Interviewer: The target is bacterial chorismate mutase: MAQCRGIRGATTADRNTAEDILEATRELLAVLIEVNEIAVDDVASVIFTTTPDLNATFPAVAAREYGWDGVPLICSHEMNVPGMLDHVVRVLIHVNTEKPASEIRHVYLRRARDLRPEWAYEPKTVAER

The starting antibody Fv, numbered sequentially along each chain, is: VH: QVQLQESGPGLVKPSETLSLTCTVSGFSSRFFNIHWVRQAPGKGLEWLGVIFDNGNTKYNTPFTSRLTISVDTSKNQFSLKLSSVTAADTAVYYCARGGALYIDHWGQGTLVTVSS VL: EIVLTQSPDFQSVTPKEKVTITCRASQSVSFIFHWYQQKPDQSPKLLIKHISVLESGIPSRFSGSGSGTDFTLTINSLEAEDAATYYCQQAFYFPVTFGQGTKLEIK

Co-folded model of the target and the binder:
């Protein structure tokens, strides 16, 4: 019986432009989908957040590239804590899966890798696990 | 074992609709995307489109008005229809299974010739 | 759309030689980049996914490298059975695109 599991991801955009936000978000979603083998129908909900300095577009627009039309999702700004990394895009995906929590792969990319080094993505690391 | 098998008429007349079926086995289509790729004789590979596990589709730009990719999940069968064909549509047509964002298994391909 | 340009188009090679095939993307495709082998009268076969990850059953003489826009497939010691056409592919952006192919023949 499938259970609800949360999958976390984060990355950074180079600039506050729609192009850079969507490219960063597309990359983040691609990795998350690949390493977790996410089927679109199993996605229950998605929450995107950005730091307040990223407001040129909704990161959720990138999800359309992966067939996620109709997946419930929202976008928000995250808590504006002084001194935290700038230009961050985060995602929380809730999936229905039979995978145990130990098989869920959280993914941090680009400058966000410094926030959670244990979740920093490298192609070799994914393949060898 | 993962298998994909294309089937359909080998000869189609110009202006008619090319219709192919891909029968899959050895995996659940619920977790995989199915791509269609073609290869004109002596030429390279041309991606036609994909159907995602939820039934949504994406088509290559030149084909958006002529191409339909569909699935019958009860039969593990995928279909390709390409309308208004010309000699330029003569090719070997492949169906292929994709992982998340790569193609890991290809069918054997079926040659379709468009000729008067 | 992303154009993938391979070099060379054709190469005649001697067994045991090292062979290098390059693929340049018109813009960055991140790590969603793959190599396929197609032997005469056969379907393509996935060799390498995600730039450098060998697919199960592929001999270790094959390797891939690169990043962003510039990618390389290497065959360290060519075997006669490696005579084939090789294609690069990106799927980071739709539409999915392939390189034009590199044909390797044995001398």
């Amino acid at each position: 019986m499938a259970q609800c599991r949360g999958i976390r991801g984060a990355t950074t955009a180079d600039r506050n432009t729609a192009e850079d936000i969507l490219e960063a978000t597309r990359e983040l979603l691609a990795v998350l989908i690949e390493v977790n083998e996410i089927a679109v129908d199993d996605v229950a909900s998605v929450i995107f957040t950005t730091t307040p300095d990223l407001n040129a577009t909704f990161p959720a627009v990138a999800a359309r590239e992966y067939g996620w039309d109709g997946v419930p999702l929202i976008c928000s700004h995250e808590m504006n804590v002084p001194g935290m990394l700038d230009h961050v895009v985060r995602v929380l995906i809730h999936v229905n899966t039979e995978k145990p929590a130990s098989e869920i792969r959280h993914v941090y990319l680009r400058r966000a890798r410094d926030l959670r080094p244990e979740w920093a993505y490298e192609p070799k690391t994914v393949a060898e696990r | 074992q993962v298998q994909l098998q294309e089937s359909g008429p080998g000869l189609v007349k110009p202006s008619e609709t090319l219709s192919l079926t891909c029968t899959v086995s050895g995996f659940s289509s619920r977790f995989f995307n199915i791509h269609w790729v073609r290869q004109a004789p002596g030429k390279g590979l041309e991606w036609l489109g994909v159907i995602f596990d939820n039934g949504n589709t994406k088509y290559n730009t030149p084909f958006t008005s002529r191409l339909t990719i569909s699935v019958d999940t009860s039969k593990n069968q995928f279909s390709l229809k390409l309308s208004s064909v010309t000699a330029a549509d003569t090719a070997v047509y492949y169906c292929a299974r994709g992982g998340a964002l790569y193609i890991d298994h290809w069918g054997q391909g079926t040659l379709v010739t468009v000729s008067s | 759309e992303i154009v993938l340009t391979q070099s060379p188009d054709f190469q005649s090679v001697t067994p045991k030689e090292k062979v290098t095939i390059t693929c340049r993307a018109s813009q960055s495709v991140s790590f969603i980049f793959h190599w396929y082998q197609q032997k005469p009268d056969q379907s393509p076969k996935l060799l390498i996914k995600h730039i450098s990850v060998l697919e199960s059953g592929i001999p270790s003489r094959f390797s891939g490298s690169g990043s962003g826009t510039d990618f390389t497939l290497t065959i360290n010691s060519l075997e006669a059975e490696d005579a084939a056409t090789y294609y690069c592919q990106q799927a980071f952006y739709f539409p999915v695109t392939f390189g034009q192919g590199t044909k390797l023949e044995i001398k």

Designer: All structures and binding outcomes here are computed predictions, not measurements.

Interviewer: Does VH F52M/N54D disrupt association with the target?

Designer: Yes, severely, in the prediction. In the template, our best design so far, VH Phe52 rests against target Tyr66 and Gly67, while VH Asn54 touches target Val40 and hydrogen-bonds to the Gly67 backbone. The variant cannot be placed reliably, so contacts cannot say which edit matters.

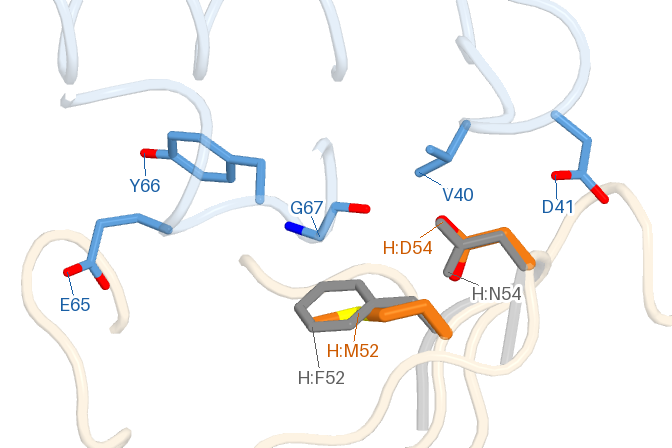
VH F52M/N54D overlaid on the template's pose, with old side chains gray, new ones orange, and target Val40, Tyr66 and Gly67 blue. The close-ups each come from a single predicted structure, whose polar contacts are dashed; the description keeps to bonds found in a majority of the models.

Interviewer: Does VL F31R leave binding unchanged?

Designer: No, predicted binding drops sharply. VL Phe31 lies against target Val31 and Pro123, and with arginine no dependable pose emerges. A charged side chain probably suits this nonpolar patch poorly.

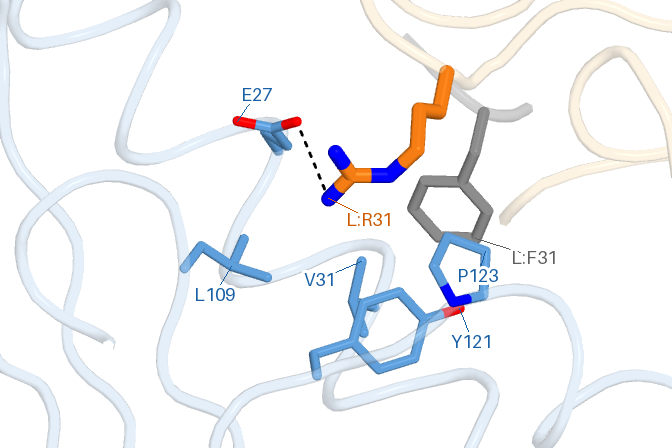
VL F31R beside target Val31, Tyr121 and Pro123.

Interviewer: Rate VL F92L as positive, negative or null for affinity.

Designer: Strongly positive, by prediction, so it becomes the template. VL Phe92 touches target Glu23, Arg26 and Glu27; leucine keeps only Arg26, and the pose shifts. The smaller side chain may let the binder settle better, though the contacts alone don't explain the gain.

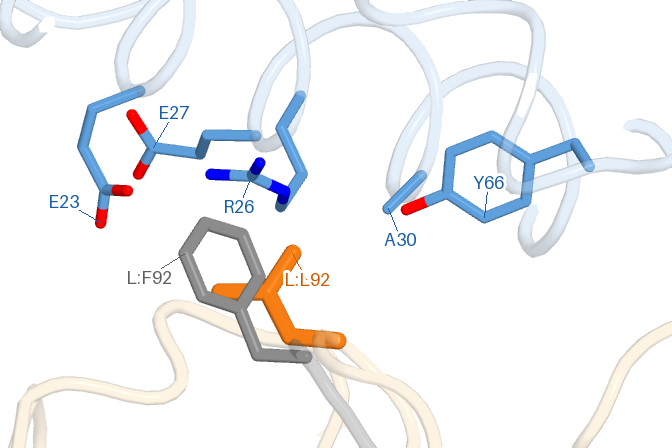
VL F92L beside target Glu23, Arg26 and Glu27.

Interviewer: True or false: VH A100Y with VL H34T makes a weaker binder.

Designer: False; predicted binding barely shifts, and the template stays. VH Ala100 touches target Glu34, whereas tyrosine reaches Ala30, Ile33 and Tyr66. VL position 34 makes no lasting contact either way. Packing lost elsewhere, at target Ala39 and Glu65, may offset the ring's contacts.

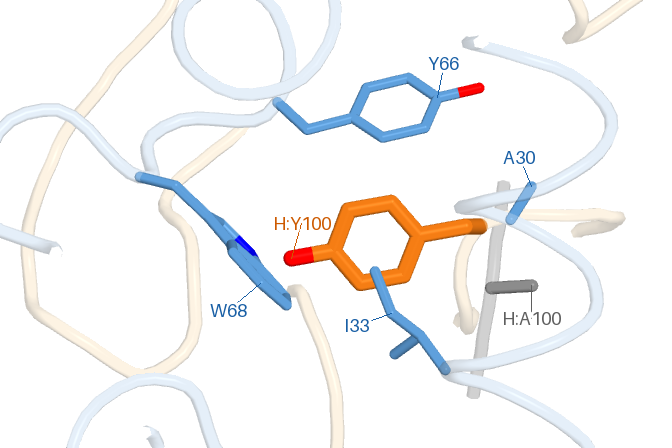
VH A100Y near target Ala30, Ile33 and Tyr66, with the old binder overlaid on the new pose.

Interviewer: How does VH K58N/Y102T stack up against the template?

Designer: Far ahead in predicted binding, and both edits carry forward. VH Lys58 leans on target Glu65, while asparagine hydrogen-bonds to its backbone. VH Tyr102 only grazes target Glu34, while threonine hydrogen-bonds to it. VH Phe52 also gains packing on Glu65, though VL Leu92 leaves target Arg26. Short polar side chains seem to fit here, but neither edit can be credited alone.

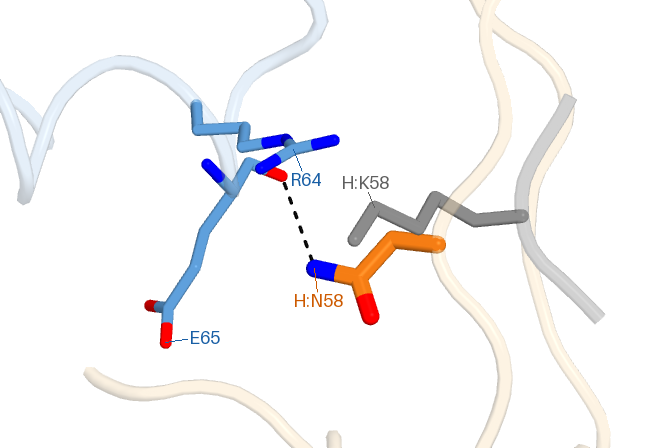
VH K58N beside target Arg64 and Glu65.

Interviewer: What happens if we go with VH F31M and VL Y93P?

Designer: Modelled binding gets much weaker. Methionine extends VH position 31 from target Ala39 to Glu37 and Ile38. But VL Tyr93 lies along target Glu23, Arg26 and Glu27, hydrogen-bonding to the Glu23 backbone, and proline keeps none of this. Losing that hold on the helix plausibly outweighs the added packing.

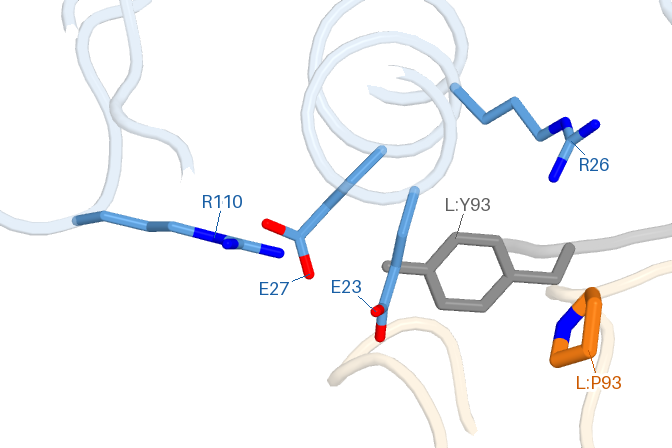
VL Y93P beside target Glu23, Arg26 and Glu27.

Interviewer: Does VH F52Y with VL S30W disrupt association?

Designer: Yes, the predicted loss is large. Tyrosine at VH 52 trades packing on target Glu65 for a hydrogen bond to its backbone. VL Ser30 hardly reaches the target, whereas tryptophan meets its Glu27 and Leu109. Meanwhile, VL Gln27 loses its bond to target Glu23, and VL Ile32 leaves target Ala30. The extra bulk may unsettle these neighbours.

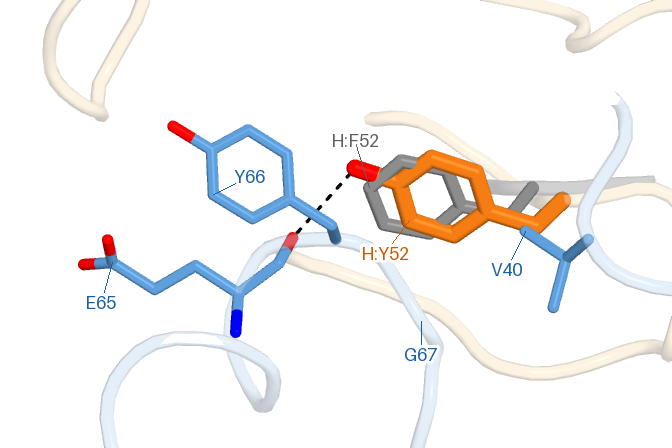
VH F52Y beside target Val40, Glu65, Tyr66 and Gly67.

Interviewer: Does VH D53F with VL I32Y leave binding unchanged?

Designer: No, computed binding falls steeply. VH Asp53 hydrogen-bonds to the backbone of target Val40 and Asp41, and VL Ile32 fits against target Ala30, Val31 and Glu34. The variant has no trustworthy pose. Phenylalanine cannot make those side-chain bonds and tyrosine may crowd the helix, so either could be responsible.

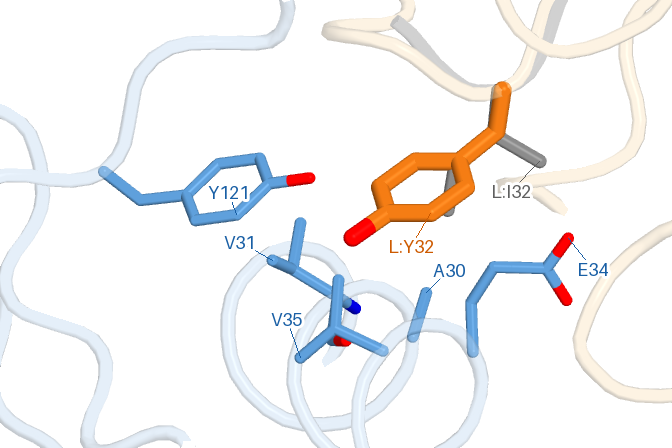
VL I32Y overlaid on the template's pose, near target Ala30, Val31 and Glu34.

Interviewer: How would you rate VH F52I with VL F31Y for affinity?

Designer: Strongly negative, as modelled. VH Phe52 spans target Val40, Glu65, Tyr66 and Gly67; isoleucine reaches only Gly67. Tyrosine at VL 31 keeps target Val31, Tyr121 and Pro123 but loses Glu34 and Val35. Both positions cover less of the target, which may explain the decline.

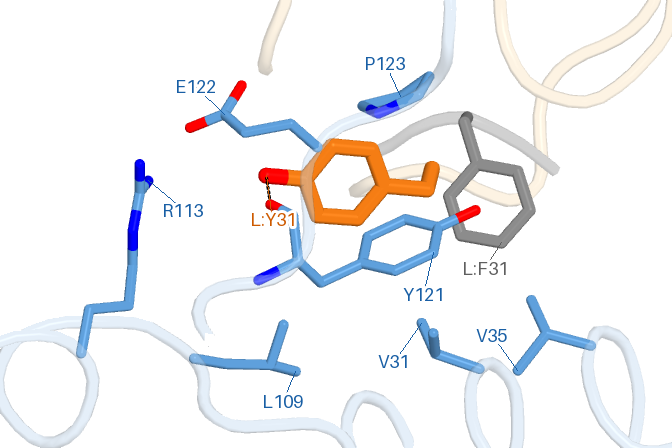
VL F31Y beside target Val31, Val35, Tyr121 and Pro123.

Interviewer: True or false: VH G99R with VL V53N weakens binding.

Designer: False, it is predicted to bind more strongly, and both edits join the template. VH Gly99 has no stable contact, while arginine forms a salt bridge with target Glu37. VL Val53 touches target Ala127, which asparagine gives up. The charge pair is the likelier source of the gain, although no variant isolates it.

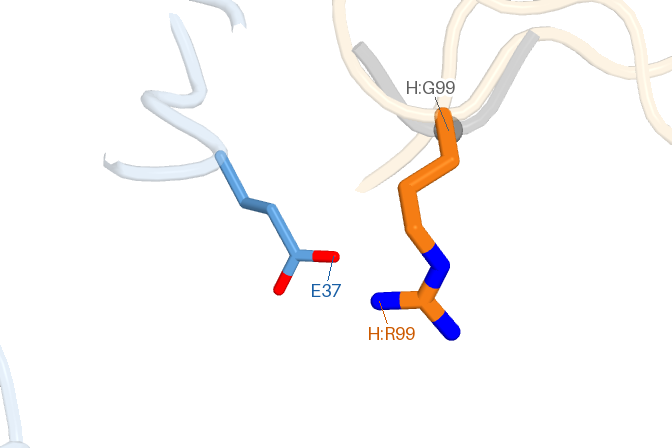
VH G99R beside target Glu37.

Interviewer: How does VH L101D compare with the template?

Designer: Far behind on predicted binding. VH Leu101 nestles among target Ala30, Ile33, Glu34 and Tyr66. Aspartate keeps only the Ala30 packing and brings its negative charge near Glu34. The pose shifts, and the VH Arg99 salt bridge breaks. Lost nonpolar contact and repulsion probably both contribute.

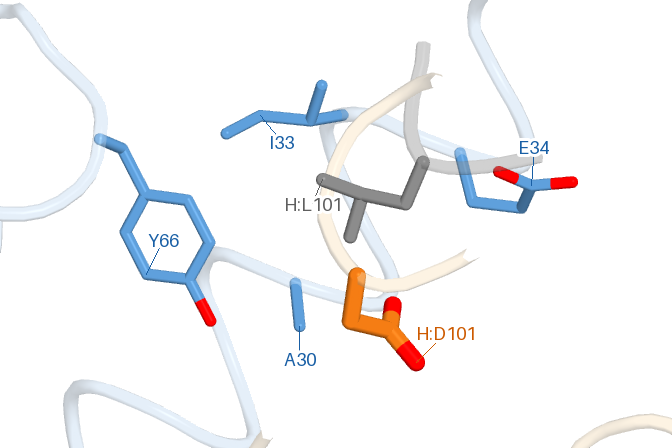
VH L101D among target Ala30, Ile33, Glu34 and Tyr66.

Interviewer: What happens with VH F31T and VL Y93H?

Designer: Binding is expected to weaken. VH position 31 only skims the target either way. Histidine at VL 93 still hydrogen-bonds to target Glu23, but its packing shrinks to Arg26, and VL Ile32 loses target Ala30 and Val31. The smaller ring may support this helix less well than tyrosine.

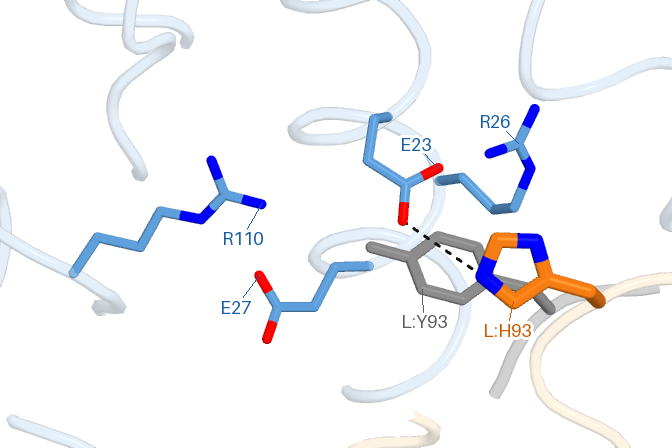
VL Y93H beside target Glu23, Arg26 and Glu27.

Interviewer: Does VH D53Y/L101R disrupt association?

Designer: Yes, heavily, according to the prediction. Tyrosine at VH 53 touches target Asp41 but forfeits aspartate's bonds to the Val40 and Asp41 backbone. Arginine at VH 101 retains target Glu34 and Tyr66 but loses Ala30 and Ile33. Its positive charge apparently cannot make up for the combined losses.

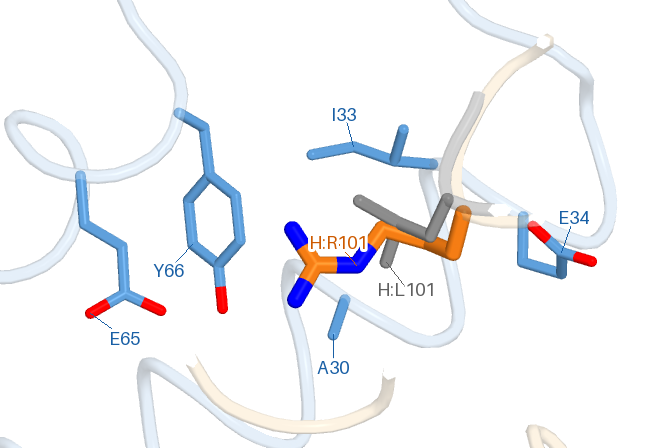
VH L101R among target Ala30, Ile33, Glu34 and Tyr66.

Interviewer: Does VH N54M/L101I leave binding unchanged?

Designer: No, modelled binding goes down. Methionine at VH 54 touches target Val40 and Asp41 but lacks asparagine's bond to the Gly67 backbone, and nearby VH Asn56 loses its bonds to the target backbone too. Isoleucine at VH 101 keeps target Ala30 and the backbone bond to Glu34 but misses Ile33 and Tyr66, suggesting that shape matters as well as hydrophobicity.

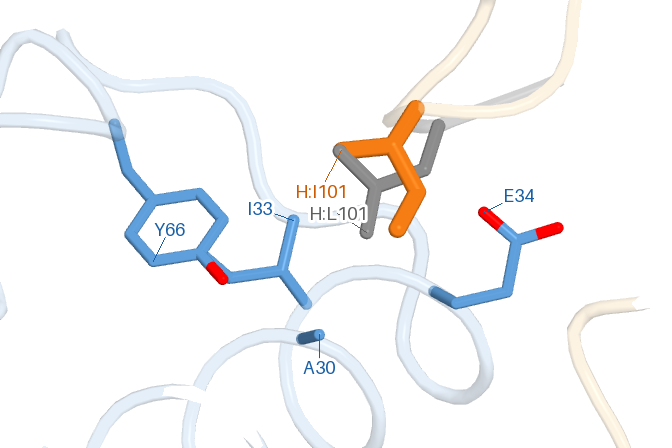
VH L101I among target Ala30, Ile33, Glu34 and Tyr66.

Interviewer: Is VH A100H with VL F94W positive, negative or null for affinity?

Designer: Negative, in the prediction. Histidine at VH 100 leaves target Glu34 and hydrogen-bonds to the Glu37 and Ile38 backbone. Tryptophan at VL 94 keeps target Glu65 and Tyr66 and adds a bond to the Glu65 backbone. However, VH Leu101 loses packing on target Glu34 and Tyr66, as does VH Arg99 on Glu37. The larger residues may cost their neighbours more than they add.

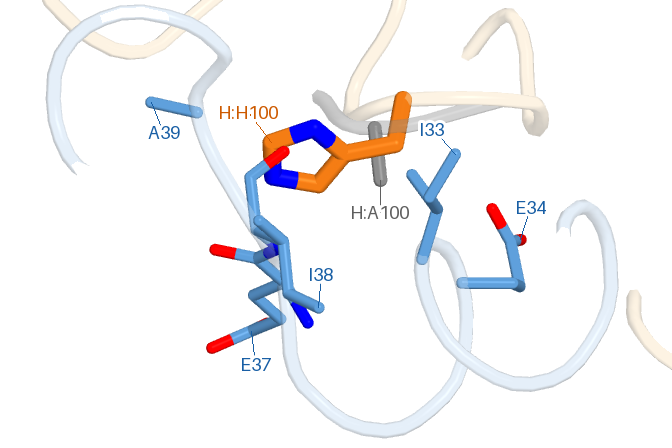
VH A100H beside target Ile33, Glu34, Glu37 and Ile38.

Interviewer: Which design ranks best overall?

Designer: The template carrying VH K58N/G99R/Y102T and VL V53N/F92L. It has a confidently modelled interface and is predicted to bind far better than the start: VH: QVQLQESGPGLVKPSETLSLTCTVSGFSSRFFNIHWVRQAPGKGLEWLGVIFDNGNTNYNTPFTSRLTISVDTSKNQFSLKLSSVTAADTAVYYCARGRALTIDHWGQGTLVTVSS VL: EIVLTQSPDFQSVTPKEKVTITCRASQSVSFIFHWYQQKPDQSPKLLIKHISNLESGIPSRFSGSGSGTDFTLTINSLEAEDAATYYCQQALYFPVTFGQGTKLEIK

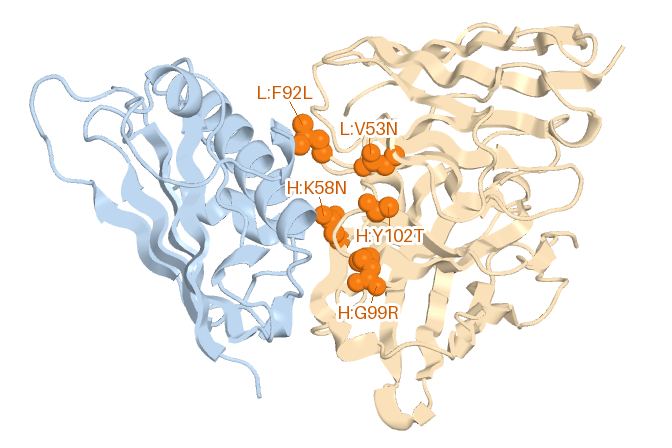
The final complex, with the target pale blue, the binder pale orange and side chains that differ from the start as orange spheres.

Interviewer: What does this target want from a binder?

Designer: The predictions favor a closely fitted nonpolar core: VH Leu101 against target Ala30, Ile33 and Tyr66, VH Phe52 across target Val40 and Glu65 to Gly67, and VL Phe31 and Ile32 around target Val31. Near target Glu23 to Glu27, they favor leucine at VL 92 and tyrosine at VL 93.

Around that core, they favor short polar side chains: VH Asp53, Asn54, Asn56 and Asn58 bonding to the target backbone, and VH Thr102 to target Glu34. The longer VH Arg99 pairs with target Glu37.

They argue against charge at VH 101 or VL 31, and against bulk that gains contacts at its neighbours' expense. Since most edits come in pairs, the preferences at VL 31, VL 92 and VH 101 have the most direct support.